# Antibody variants against a bacterial CSD domain-containing protein

Target, a bacterial CSD domain-containing protein: MATQSGTVKWFNAERGFGFVVPDDDGADLLVERVDLLEQRDDRLLRQGRRVDFEVVVGAKGPQARRVRRPVDSLDGECFG

Starting antibody Fv: VH: QITLKESGPTLVKPTQTLTLTCTFSGFSLDEIIVGVSWIRQPPGKALEWLASILWNDYKGYNPSLKSRLTVTKDTSKNQVVLTMTNMDPVDTATYYCARGDLEGFDYWGQGTLVTVSS VL: DIQMTQSPSSLSTSVGDRVTITCRASQDIDIYLAWYQQKPGKAPKLLIYDADKLQSGVASRFSGSGSGTDFTFTISSLQPEDVATYFCQQGYIVETTFGQGTKLEIK

Residues are numbered sequentially along each chain, not by an antibody scheme. All structures and binding effects described here were computed, and none was measured.

In the starting model, heavy-chain I32, I33, W55 and L102 covered a hydrophobic patch formed by target F17, F19 and L30. Light-chain CDR-L3 made backbone hydrogen bonds with target V57 and A59, while CDR-L1 met the helical target residues V34 and D35.

## 1. Light-chain Y32->W

The light-chain Y32->W mutant ranked lower than the start, which remained the current lead. This CDR-L1 tyrosine had hydrogen-bonded to target D35 and Q63 and rested against R65. Tryptophan is bulkier and lacks the hydroxyl, so it may have fitted poorly, but it could not be placed reliably.

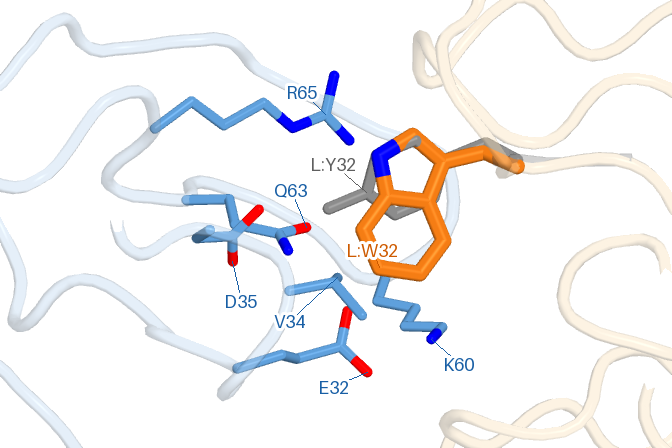
Light-chain Y32->W laid onto the earlier pose, with the old side chain gray, the new one orange and target residues, including D35, Q63 and R65, blue. Dashes in these pictures mark polar contacts in a single prediction; only those that persist from model to model count as bonds in the text.

## 2. Heavy-chain G100->I + light-chain G91->S

Heavy-chain G100->I + light-chain G91->S was predicted to boost binding greatly and became the current lead. In CDR-H3, where glycine had made no lasting contact, isoleucine packed against target A59 and K60, plausibly burying more nonpolar surface. The CDR-L3 serine kept the backbone hydrogen bond to target A59. This mutant alone could not separate the two changes.

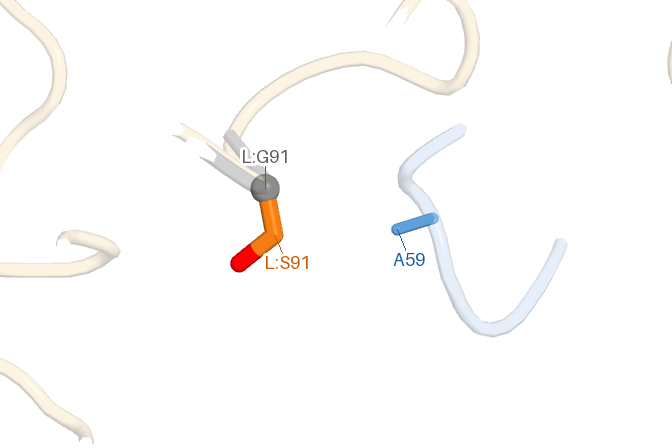
Light-chain G91->S beside target A59.

## 3. Heavy-chain Y58->E + light-chain Y92->Q

With heavy-chain Y58->E + light-chain Y92->Q, the modelled interaction got much weaker, and the pair was dropped. The CDR-H2 tyrosine had covered target V57, G61 and P62. The CDR-L3 tyrosine had lain against target V56 and R65, with its backbone bonded to R65. Lost aromatic packing is a likely cause, although neither replacement had a dependable position.

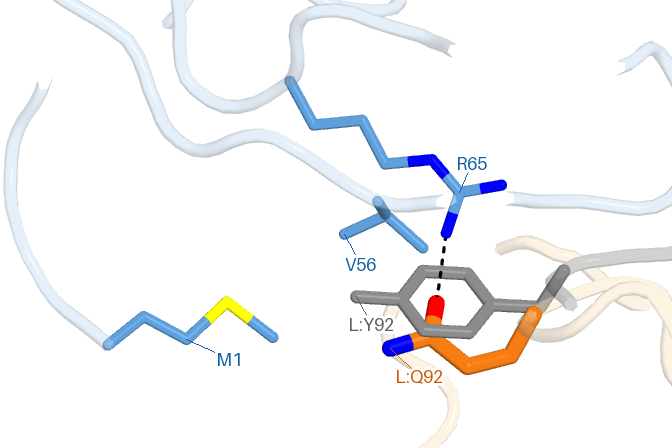
Light-chain Y92->Q with target M1, V56 and R65.

## 4. Light-chain S91->G

Light-chain S91->G ranked about level with the current lead, so serine stayed. The bond to target A59, which needs no side chain, persisted amid some contact shifts elsewhere. Because this mutant differed from the start only by heavy-chain G100->I, that change evidently carried the gain in mutant 2.

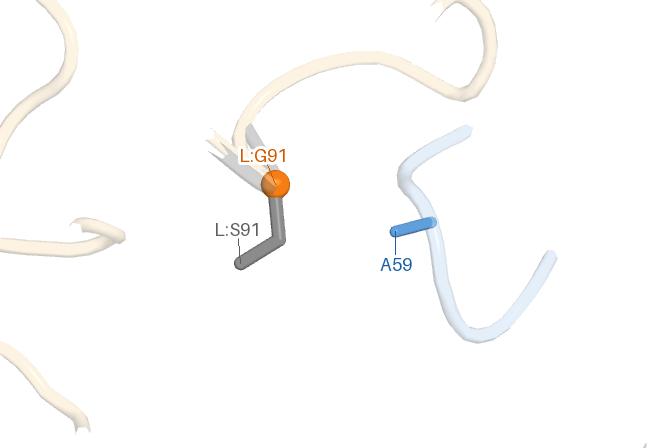
Light-chain S91->G beside target A59.

## 5. Heavy-chain L54->I + light-chain S91->D

Heavy-chain L54->I + light-chain S91->D was expected to reduce affinity and was not kept. The CDR-H2 leucine had packed against target K60, which isoleucine only grazed. The backbone bond from light-chain position 91 moved from target A59 to R65, and light-chain Y92 lost its packing on that arginine. Either the altered branching or the new charge could have been responsible.

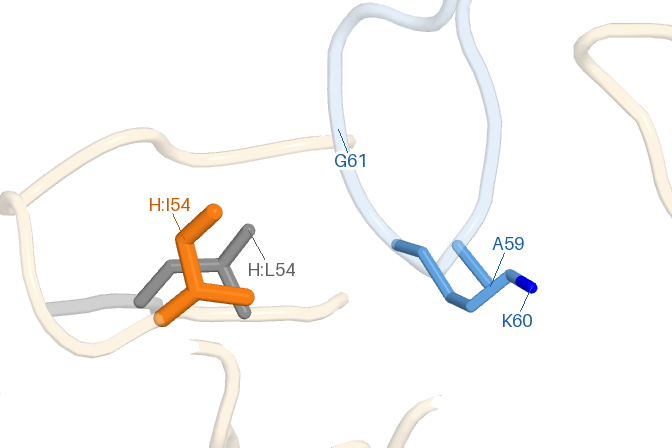
Heavy-chain L54->I with target A59, K60 and G61.

## 6. Light-chain Y32->E

Light-chain Y32->E was far inferior by the score and was discarded. Glutamate still lay against target R65 but lost the hydrogen bonds to D35 and Q63. It also put a negative charge near target E32 and D35, so repulsion probably compounded the loss of the tyrosine.

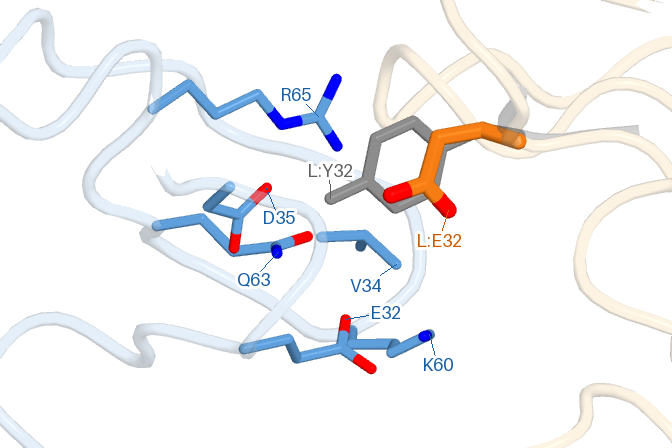
Light-chain Y32->E among target E32, D35, Q63 and R65.

## 7. Light-chain I31->L + I93->V

Light-chain I31->L + I93->V left predicted binding essentially unchanged, and the current lead stood. Leucine in CDR-L1 packed against target V34 as isoleucine had. In CDR-L3, both old and new residues merely skimmed target V56 to A59. These similar hydrophobic side chains appeared to fill the same roles.

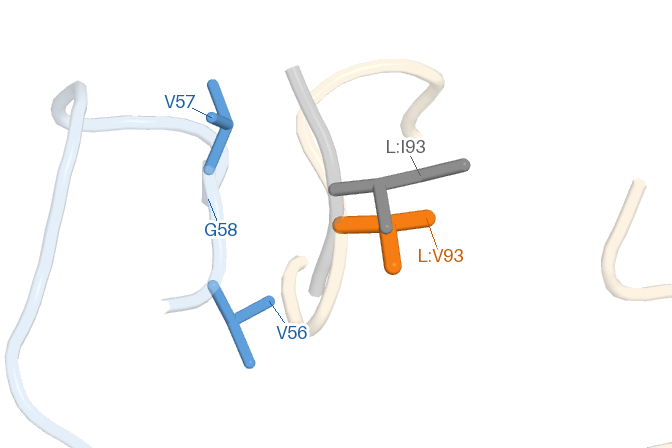
Light-chain I93->V near target V56, V57 and G58.

## 8. Heavy-chain L102->D + light-chain V94->T

The heavy-chain L102->D + light-chain V94->T mutant ranked far lower and was set aside. The CDR-H3 leucine had contacted target F17 and bonded to K60 through its backbone. The CDR-L3 valine had both packed and paired backbones with target V57. The new contacts were uncertain, but burying polar groups against such nonpolar partners would be costly.

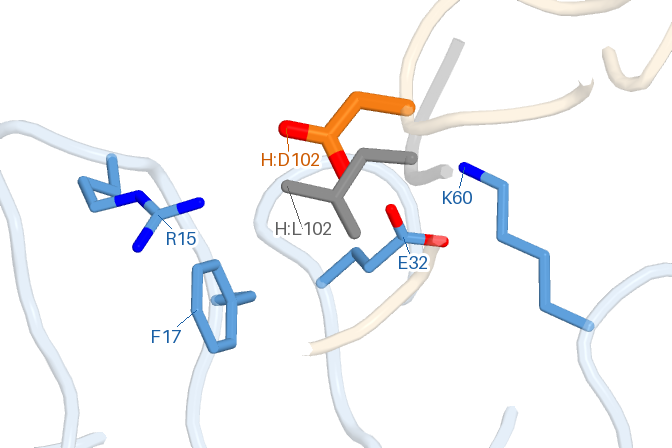
Heavy-chain L102->D with target R15, F17, E32 and K60.

## 9. Light-chain T96->V

After light-chain T96->V, the modelled interaction was about as strong as before, and threonine was retained. This CDR-L3 position had made no consistent contact, and valine only brushed target A59, apparently too little to matter.

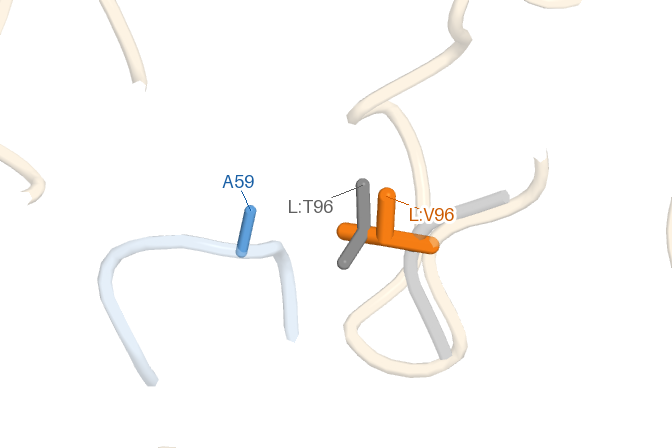
Light-chain T96->V near target A59.

## 10. Light-chain E95->P

Light-chain E95->P was expected to enhance affinity and gave the new current lead. Neither residue steadily touched the target, but their CDR-L3 neighbours gained packing: light-chain I93, V94 and T96 met target V56, G58 and A59, respectively. Proline restricts the backbone and may have held the loop in a better-fitting shape. The gain came although heavy-chain L54 and Y58 lost packing on target K60 and V57, and light-chain Y32 lost its bond to target Q63.

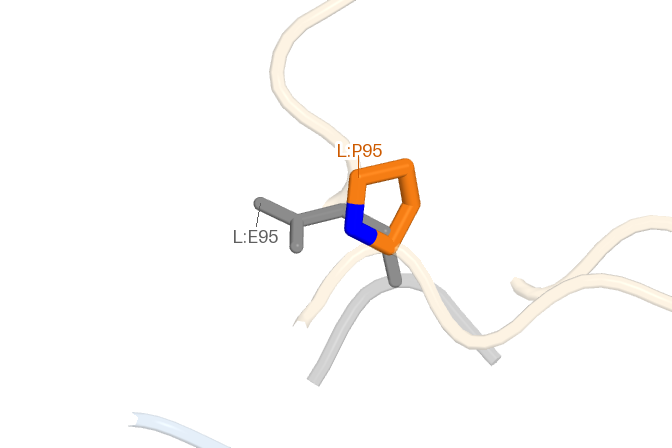
Light-chain E95->P, with no target residue close enough to be drawn.

## 11. Light-chain S91->G

Repeated in the proline-containing loop, light-chain S91->G made no appreciable difference to the ranking and was not adopted. The backbone bond to target A59 again survived, suggesting that the serine hydroxyl contributed little.

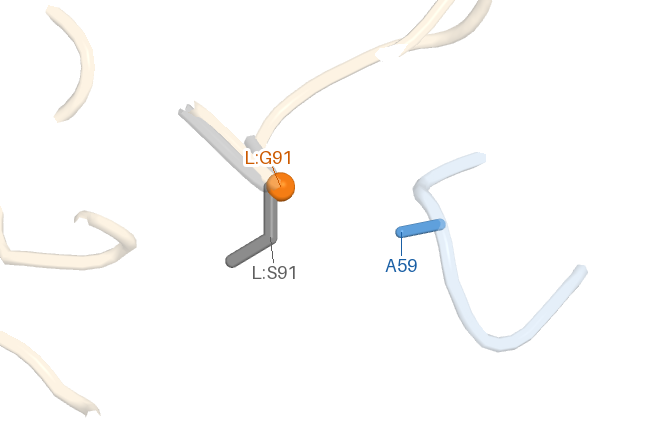
Light-chain S91->G with target A59.

## 12. Light-chain D30->S

Light-chain D30->S was superior by the score and was carried forward as the current lead. The CDR-L1 aspartate had made no stable contact, and serine scarcely reached target V34. Nearby light-chain Y32, however, gained a hydrogen bond to target E32 and packing against target E32 and V34. Removing a negative charge may have let the loop settle closer to this acidic region.

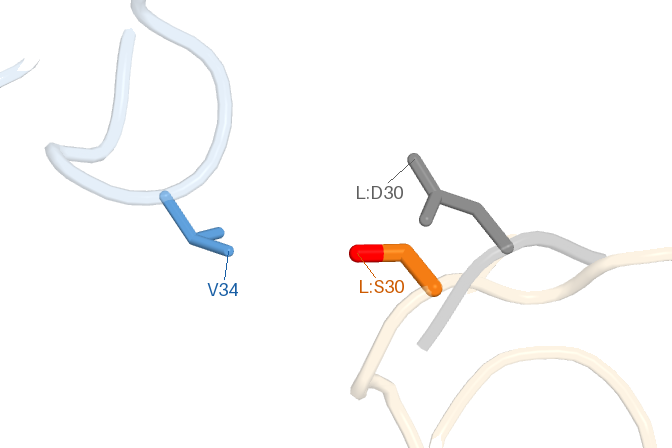
Light-chain D30->S near target V34.

## 13. Light-chain I31->T + Y92->L

Light-chain I31->T + Y92->L was predicted to diminish binding, leaving the current lead in place. Threonine gave up most of the contact with target V34, while leucine kept the backbone bond to target R65 without the tyrosine's packing. Among other shifts, light-chain Y32 lost its hold on target E32, and light-chain S91 switched its backbone bond from target A59 to R65. Lost packing at either changed position could explain the decline.

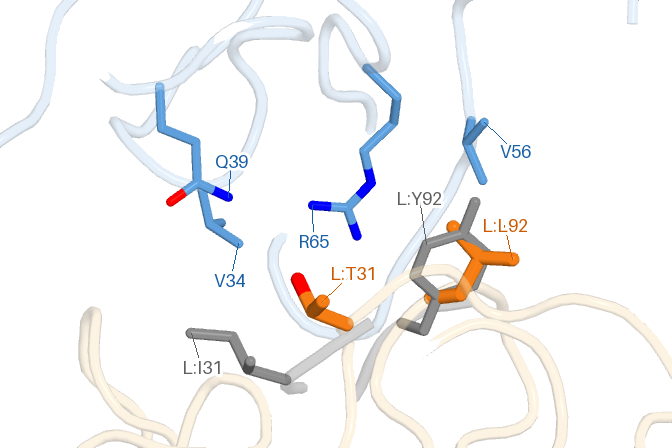
Light-chain I31->T + Y92->L with target V34, V56 and R65.

## 14. Heavy-chain D101->E + light-chain I31->S

Heavy-chain D101->E + light-chain I31->S ranked lower and was rejected. The CDR-H3 aspartate had only grazed target K60, whereas the longer glutamate formed a salt bridge with target R15. Serine, though, largely surrendered the packing on target V34, and light-chain Y32 and T96 lost packing on target D35 and A59. Those losses may have outweighed any benefit of the salt bridge.

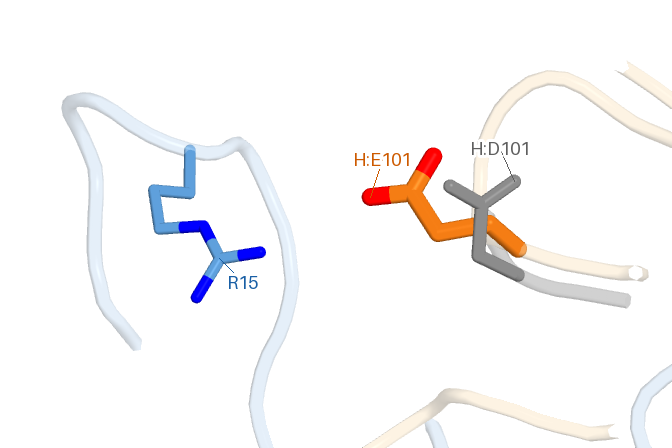
Heavy-chain D101->E beside target R15.

## 15. Light-chain Y32->F + I93->V

With light-chain Y32->F + I93->V, the modelled interaction got weaker, and neither change was kept. Phenylalanine still packed against target V34 and R65 but lost the hydrogen bonds and packing with target E32 and D35. Valine preserved the contact with target V56 and had been tolerated in mutant 7, so the missing hydroxyl was the likelier cause, though it was not isolated.

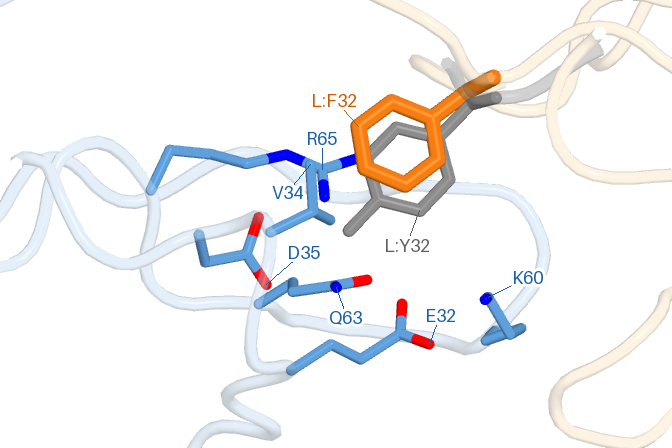
Light-chain Y32->F among target E32, V34, D35 and R65.

## Final design and what the predictions favor

Mutant 12 was the best design and ranked far higher than the start. It carried heavy-chain G100->I and light-chain D30->S + G91->S + E95->P.

Final Fv: VH: QITLKESGPTLVKPTQTLTLTCTFSGFSLDEIIVGVSWIRQPPGKALEWLASILWNDYKGYNPSLKSRLTVTKDTSKNQVVLTMTNMDPVDTATYYCARIDLEGFDYWGQGTLVTVSS VL: DIQMTQSPSSLSTSVGDRVTITCRASQDISIYLAWYQQKPGKAPKLLIYDADKLQSGVASRFSGSGSGTDFTFTISSLQPEDVATYFCQQSYIVPTTFGQGTKLEIK

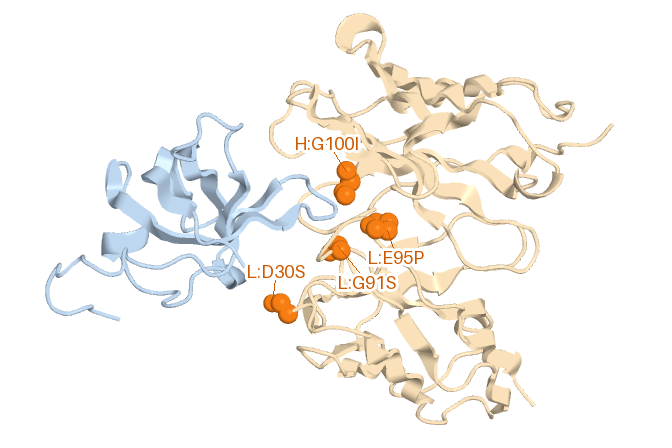
The whole final complex, with the target pale blue, the binder pale orange and side chains that differ from the start as orange spheres.

The predictions favor a hydrophobic heavy-chain surface. Heavy-chain I32, I33, W55 and L102 covered target W10, F17, F19 and L30, while heavy-chain Y58 and I100 packed along target A59 to P62. Of these, only I100 had its benefit isolated.

In the light chain, they favor tyrosine at position 32, whose ring and hydroxyl suited the region around target E32 and D35, and isoleucine or leucine at 31 against target V34. Light-chain CDR-L3 ranked best with glycine or serine at 91, tyrosine at 92 and valine at 94, keeping backbone bonds to target A59, R65 and V57. Light-chain S30 and P95 appeared to help indirectly, by positioning their neighbours.

The predictions argue against acidic residues at light-chain 30 and 32, and against other aromatics in place of light-chain Y32. Less certainly, because the changes came in pairs, they also disfavor trading hydrophobic or aromatic packing residues for polar or charged ones.